Substitutions in a nanobody designed against a bacterial rhodanese-related sulfurtransferase

The starting design is a nanobody that sits against a helical face of a bacterial rhodanese-related sulfurtransferase, with all three CDR loops in contact. The structures and outcomes described here are computed predictions, untested by experiment.

Target sequence, possibly one domain of the protein: MENTGSILKRLQDWYVSRCNDDWEHTYGVFITNIDNPGWSLKVELKDTPLYELAFKEIKIQRSEENDWIICKVEEGNFQGYAGPNNLEELLSIFLDWAEENDR

Starting design: QVQLQESGGGLVQPGGSLRLSCAASGSITIINKMGWYRQDPGKGRELVALILSSGSTRYAGSVKGRFTISRDNAKNTVYLEMSSLKPEDTAVYYCNALIYNLEEGFQEFWGQGTQVTVSS

The two are predicted to dock like this:
Amino acid sequence: MENTGSILKRLQDWYVSRCNDDWEHTYGVFITNIDNPGWSLKVELKDTPLYELAFKEIKIQRSEENDWIICKVEEGNFQGYAGPNNLEELLSIFLDWAEENDR
Amino acid sequence: QVQLQESGGGLVQPGGSLRLSCAASGSITIINKMGWYRQDPGKGRELVALILSSGSTRYAGSVKGRFTISRDNAKNTVYLEMSSLKPEDTAVYYCNALIYNLEEGFQEFWGQGTQVTVSS
Repeated sequence: MENTGSILKRLQDWYVSRCNDDWEHTYGVFITNIDNPGWSLKVELKDTPLYELAFKEIKIQRSEENDWIICKVEEGNFQGYAGPNNLEELLSIFLDWAEENDR
Repeated sequence: QVQLQESGGGLVQPGGSLRLSCAASGSITIINKMGWYRQDPGKGRELVALILSSGSTRYAGSVKGRFTISRDNAKNTVYLEMSSLKPEDTAVYYCNALIYNLEEGFQEFWGQGTQVTVSS
């Protein structure tokens, strides 16, 4: 996959595409840890093409208890949560959605 | 409607090799990820390998170094190259995919399963 951008570059590129001297001073992308252990991703969508688009909730639970992902859109925010080894997978869900709908 | 079509299972001796294939067809905008799970009778499905749209892969520890997952994006097909097979690899193998389309959003799909039996 020599021409596929890394998750980090794709996330950076999306963020840069939202910067318009206004959005980035009020809204943003937030990645934190949660006490499970795991990850939380919040992306504030207001004033982006993604605002108020429908998003069918995703819930994935695998055989290991810490191997899970939940994604939803709530109150104008993309809210993603995942087990400790699932950050890349969580980010890929947001980015595939965002990139398809940012056209 | 999306369908996943698996092939390549069968009976093989210990130390042998098999290649599983899974082709996705239907109403597809993006395949976020594809992968393989396996299931012994009376147990839950265990992740074997997955590959993201980016090409990043993940393997169960029990198969790492012996199995290789790959994806042909032009054909919406995922492959599992299984080598150095052991009796404990005997299971029904299921293709799994997370697929996005504009009308229904993200949905998870499963194949019907293909039996892999490793026995003398």

Numbering is sequential along each chain and follows no antibody scheme. CDR1 lies along the target helix bearing Ser92, Asp96 and Glu100, while CDR2 meets Glu88 and Glu89 and reaches toward Asp67. CDR3 covers a hydrophobic patch formed by the target's Phe55, Ile58, Ile93 and Trp97. Every substitution is in the binder, and each trial is built on and compared with the current lead, initially the starting design.

Trial 1 changes Gly55 to Ile in CDR2 and Leu98 to Phe in CDR3. The glycine has no stable target contact, and the leucine rests on the target's Ile93. The pair is predicted to destabilize the complex greatly, and no reliable binding mode emerges. A larger ring may crowd the interface, or the loop may need glycine's flexibility.

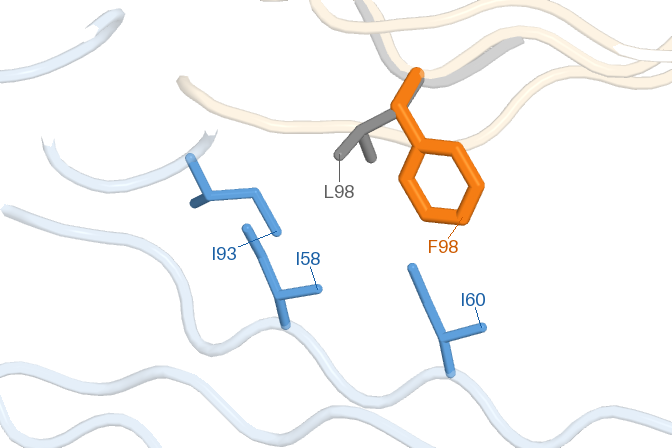
Binder Leu98 to Phe, overlaid on the earlier pose near target Ile58, Ile60 and Ile93, with the old side chain gray, the new one orange and target residues blue. Dashes in these pictures mark polar contacts in a single prediction; only those that persist from model to model count as bonds in the text.

Trial 2 changes Phe106 to Val in CDR3, where the ring lies against the target's Phe55, Ile58, Ile93 and Trp97. A large destabilization is predicted, with no dependable placement of the binder. Valine is also hydrophobic, but probably too short to span this patch.

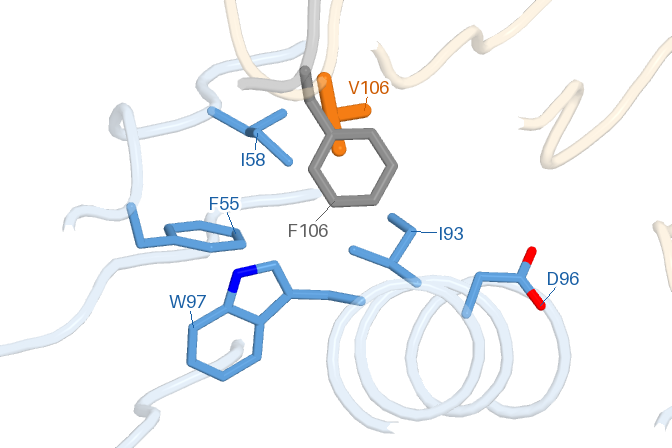
Binder Phe106 to Val, with target Phe55, Ile58, Ile93, Asp96 and Trp97.

In trial 3, Arg58 to Tyr replaces a CDR2 residue that forms a salt bridge with the target's Asp67 and a hydrogen bond with Asn86, close to the like-charged Arg62. This is predicted to destabilize the complex severely. The tyrosine instead touches and hydrogen-bonds to the target's Glu88, which apparently cannot make up for a long, positive side chain on this acidic surface.

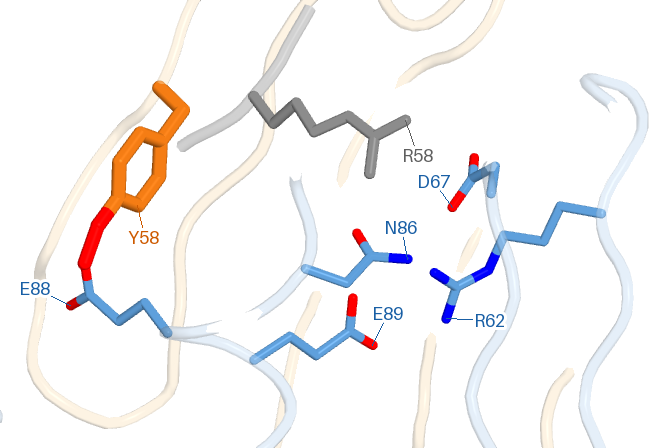
Binder Arg58 to Tyr, with target Arg62, Asp67, Asn86, Glu88 and Glu89.

Trial 4 combines Ser54 to Gly, Leu98 to Tyr and Tyr100 to Phe. Ser54 in CDR2 grazes the target's Arg10 and Glu88, Leu98 contacts Ile93, and Tyr100 in CDR3 lies on Trp97 and Glu100 while hydrogen-bonding to Asn101. The complex is predicted to be far less stable, and its arrangement is uncertain. Added bulk at 98 and the lost hydroxyl at 100 are both plausible causes, but neither is isolated.

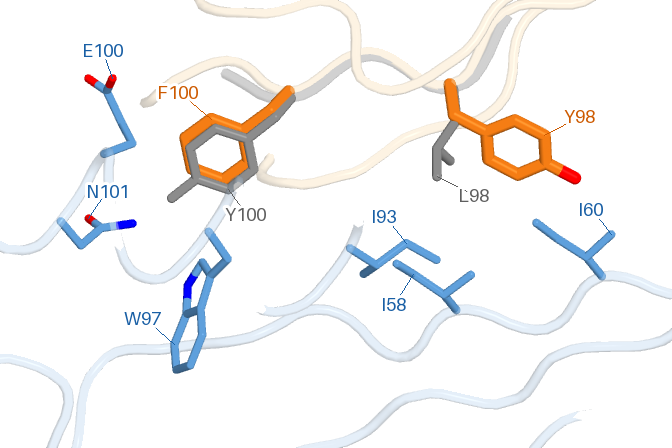
Binder Tyr100 to Phe and Leu98 to Tyr, overlaid on the earlier pose near target Ile58, Ile60, Ile93, Trp97, Glu100 and Asn101.

Trial 5 changes Thr29 to Trp at a CDR1 position that contacts the target's Glu100. The prediction is a strong destabilization, with no trustworthy docked structure. The indole may be too bulky for this polar spot.

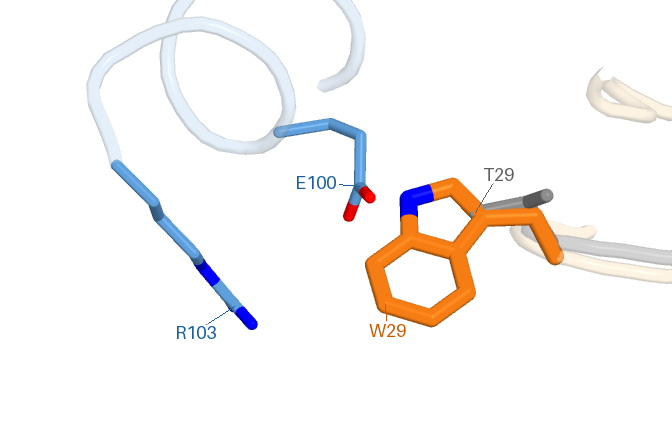
Binder Thr29 to Trp, overlaid on the earlier pose near target Glu100 and Arg103.

Trial 6 pairs Thr29 to Ser with Ile30 to Arg in CDR1. Both original residues touch the target's Glu100, and Ile30 also touches Asp96. Together they are predicted to stabilize the complex, and the variant becomes the current lead. Ser29 only brushes Glu100, while Arg30 forms salt bridges with the target's Asp96, Glu99 and Glu100, despite the nearby Arg10. Charge complementarity is a likely reason, although this trial cannot divide the credit.

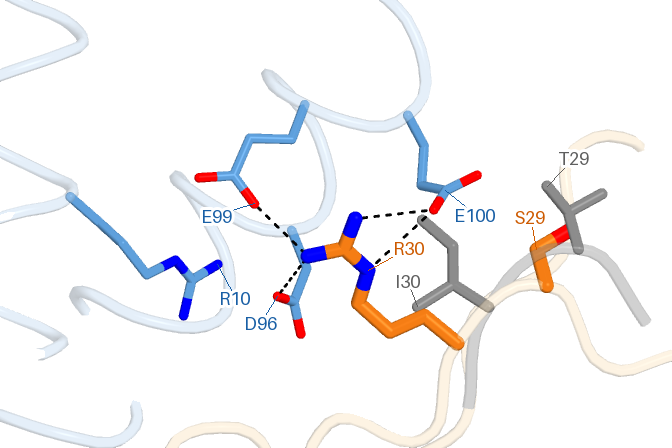
Binder Ile30 to Arg and Thr29 to Ser, with target Arg10, Asp96, Glu99 and Glu100.

Trial 7 makes Arg58 to Leu and Phe106 to Thr. In the current lead, Arg58 lies against the target's Asn85 and hydrogen-bonds to its backbone, and Phe106 covers the hydrophobic patch. The combination is predicted to destabilize the complex. Leu58 has no lasting contact, Thr106 keeps only the target's Ile58, and the binder's Asn32 loses hydrogen bonds. Either substitution could contribute, and the contacts do not explain why the penalty is milder than in trials 2 and 3.

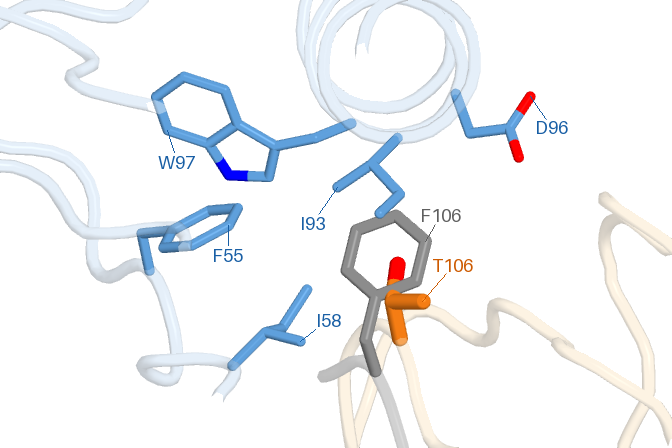
Binder Phe106 to Thr, with target Phe55, Ile58, Ile93, Asp96 and Trp97.

Trial 8 introduces Arg30 to Leu, Ser54 to Arg and Glu108 to Gln. Arg30 pairs with the target's Asp96, Glu99 and Glu100, and Ser54 lightly touches Asn3, Ile7 and Glu88. Glu108 in CDR3 contacts the target's Ile60 and forms a salt bridge with Arg62. The set is predicted to destabilize the complex sharply, leaving the binder's position unresolved. Removing charge pairs in both CDR1 and CDR3 may be responsible, though the added arginine could also interfere.

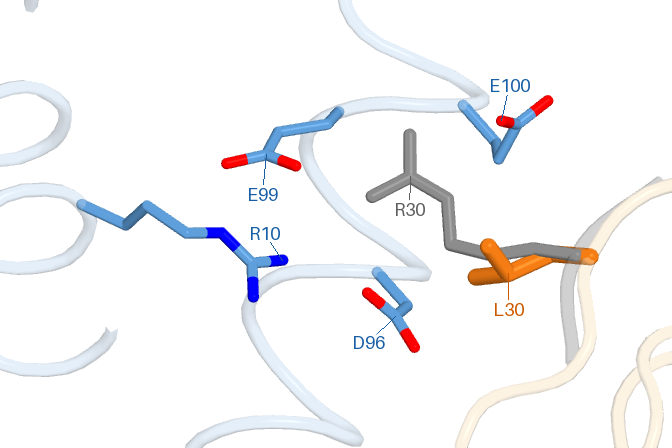
Binder Arg30 to Leu, overlaid on the earlier pose near target Arg10, Asp96, Glu99 and Glu100.

Trial 9 changes Leu52 to Lys in CDR2, where the leucine rests against the target's Glu88 and Glu89. A major loss of stability is predicted, and no convincing binding mode remains. Although lysine complements these charges, the position may depend on leucine's shape and its packing against the nonpolar stems of the glutamates.

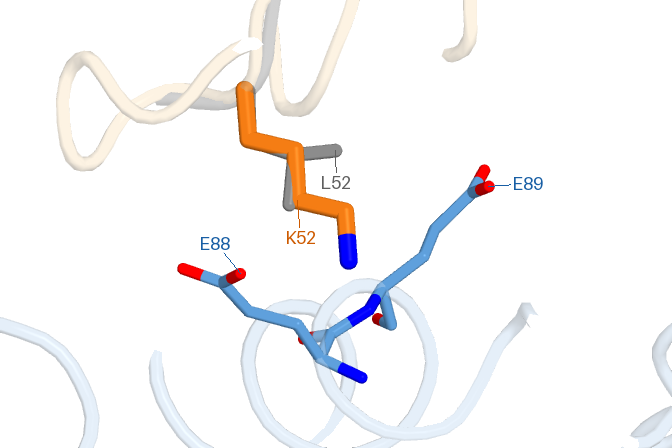
Binder Leu52 to Lys, overlaid on the earlier pose near target Glu88 and Glu89.

Trial 10 combines Leu52 to Val with Leu98 to Met. Leu52 touches the target's Glu88 and Glu89, and Leu98 now touches Ile60 as well as Ile93. These substitutions are predicted to destabilize the complex. Val52 retains only Glu89, and Met98 loses Ile93 and merely skims Ile58 and Ile60. Looser packing at either site could account for the result.

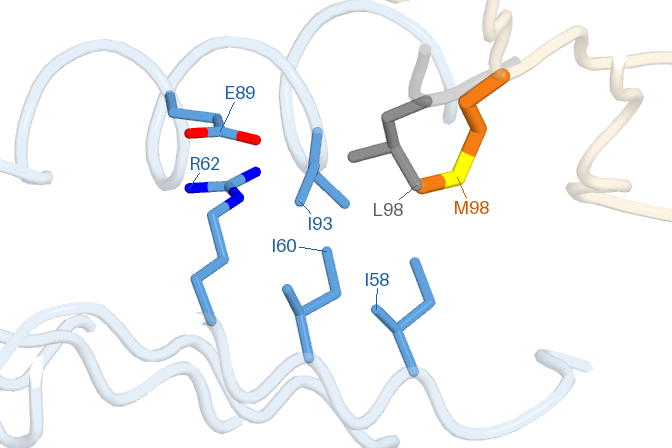
Binder Leu98 to Met, with target Ile58, Ile60, Arg62, Glu89 and Ile93.

In trial 11, Leu102 to Ile alters a CDR3 residue in faint contact with the target's Glu100 and Asn101. Predicted stability is essentially unchanged, and the current lead is kept. Isoleucine just reaches Glu100, consistent with a peripheral position that tolerates a similar side chain.

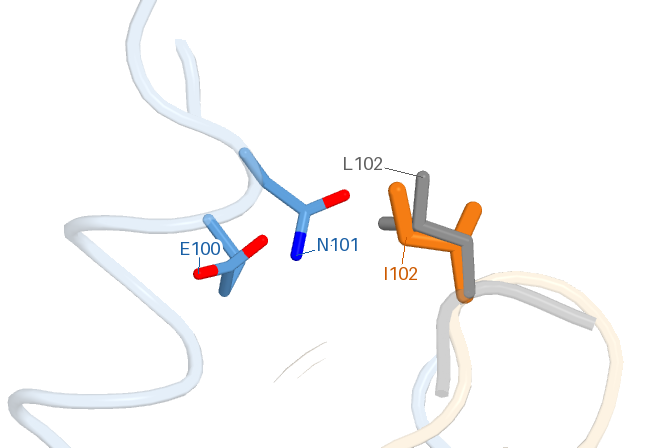
Binder Leu102 to Ile, with target Glu100 and Asn101.

Trial 12 makes Lys33 to Pro, Ser53 to Arg and Leu102 to Ile. Lys33 in CDR1 touches the target's Glu89 and the like-charged Arg62, Ser53 in CDR2 grazes Arg10, Ser92 and Asp96, and Leu102 is peripheral. The variant is predicted to stabilize the complex and becomes the current lead. Pro33 keeps the Glu89 contact without a charge beside Arg62, Arg53 forms a salt bridge with the target's Glu2, and Ile102 stays marginal. Since Ile102 alone was neutral, relieved repulsion, the new charge pair or both probably explain the gain.

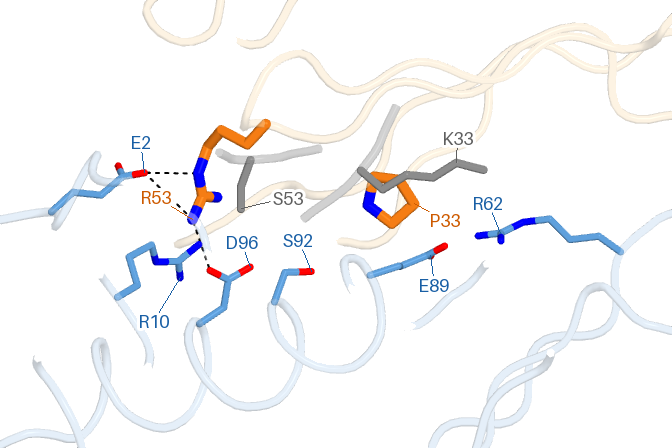
Binder Ser53 to Arg and Lys33 to Pro, with target Glu2, Arg10, Arg62, Glu89, Ser92 and Asp96.

Trial 13 changes Thr57 to Ala at a CDR2 position with no persistent target contact. The substitution is predicted to stabilize the complex and is carried forward. Alanine makes no steady contact either, and the binder's Ser56 loses its hydrogen bond to the target's Glu88. The contacts do not explain the improvement.

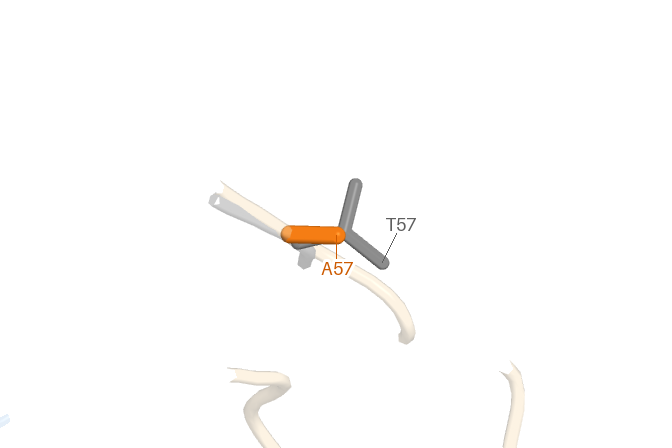
Binder Thr57 to Ala, with no target residue close enough to be drawn.

Trial 14 changes Arg30 to Ile. The arginine touches the target's Glu2 and pairs with Asp96, Glu99 and Glu100. This reversion is predicted to destabilize the complex. Isoleucine still contacts Asp96 and Glu100 but cannot form salt bridges, and the binder's Arg53 shifts from Glu2 to Asp96. As a single substitution, it supports Arg30 as a contributor to the gain in trial 6.

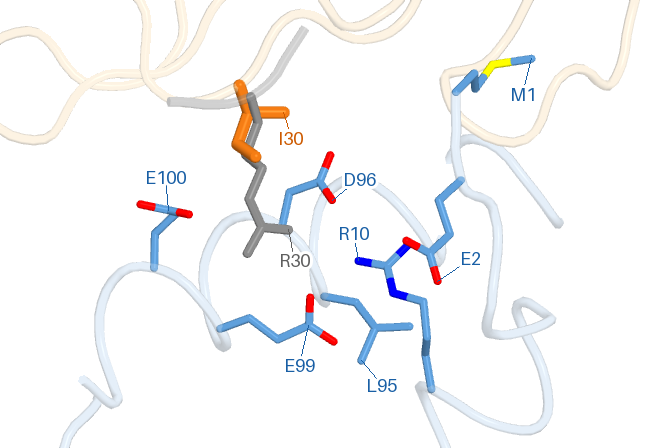
Binder Arg30 to Ile, with target Met1, Glu2, Arg10, Leu95, Asp96, Glu99 and Glu100.

Trial 15 changes Phe106 to Arg, replacing the ring that covers the target's Phe55, Ile58, Ile93 and Trp97. The complex is predicted to be strongly destabilized. Arginine leaves the patch to contact the target's Ile60 and hydrogen-bond to the Lys59 backbone, while the binder's Leu98 and Tyr100 lose Ile93 and Trp97, respectively. Together with the valine and threonine results, this suggests that the site needs both size and hydrophobicity.

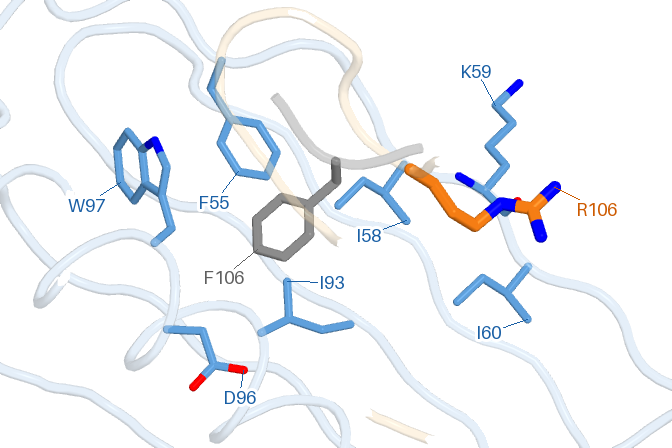
Binder Phe106 to Arg, with target Phe55, Ile58, Lys59, Ile60, Ile93, Asp96 and Trp97.

Trial 16 pairs Asn32 to Ser in CDR1 with Arg53 to His. Asn32 hydrogen-bonds to the target's Ser92, and Arg53 forms a salt bridge with Glu2. A large destabilization is predicted. Ser32 preserves the hydrogen bond, whereas His53 only brushes the target's Asn3. The lost salt bridge is the more visible cause, but the substitutions are not separated.

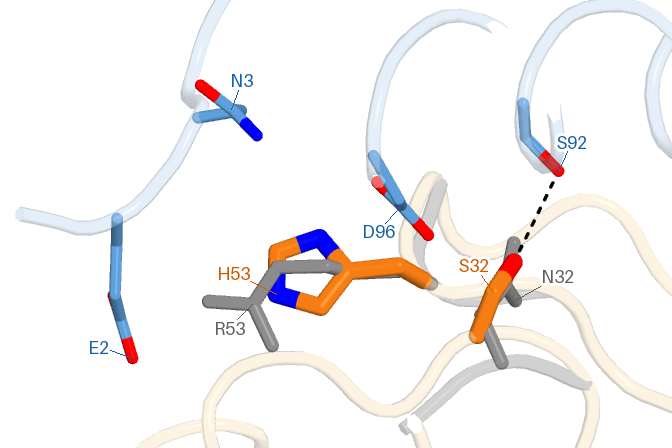
Binder Asn32 to Ser and Arg53 to His, with target Glu2, Asn3, Ser92 and Asp96.

The best design overall comes from trial 13 and carries Thr29 to Ser, Ile30 to Arg, Lys33 to Pro, Ser53 to Arg, Thr57 to Ala and Leu102 to Ile. Its complex is predicted to be much more stable than the starting one, with a confidently modelled interface.

Final design: QVQLQESGGGLVQPGGSLRLSCAASGSISRINPMGWYRQDPGKGRELVALILRSGSARYAGSVKGRFTISRDNAKNTVYLEMSSLKPEDTAVYYCNALIYNIEEGFQEFWGQGTQVTVSS

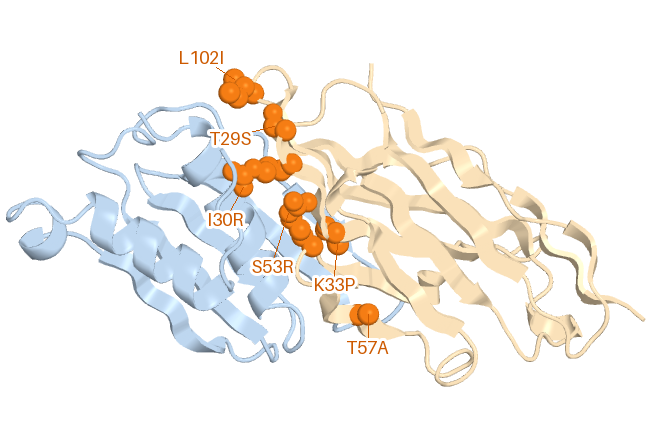
The whole final complex, with the target pale blue, the binder pale orange and side chains that differ from the start as orange spheres.

Against this target, the predictions favor a hydrophobic anchor combined with well-placed positive charges. The binder's Phe106 covers the target's Phe55, Ile58, Ile93 and Trp97, supported by Leu98 on Ile60 and Ile93 and by Tyr100 on Trp97 and Asn101. Arginine is favored at binder position 30, facing the target's Asp96, Glu99 and Glu100, and at 58, near Asp67 and Asn86. Arg53, facing the target's Glu2, and an uncharged Pro33 also appear useful, though neither is tested alone. Small residues suit positions 29 and 57, and leucine suits 52.

The predictions argue against small or charged residues at 106, tryptophan at 29 and tyrosine at 58. Every replacement of Leu98 also fares worse, though always alongside other substitutions. Lysine at 52 is disfavored as well, so acidic neighbors alone are not reason enough to add a positive charge.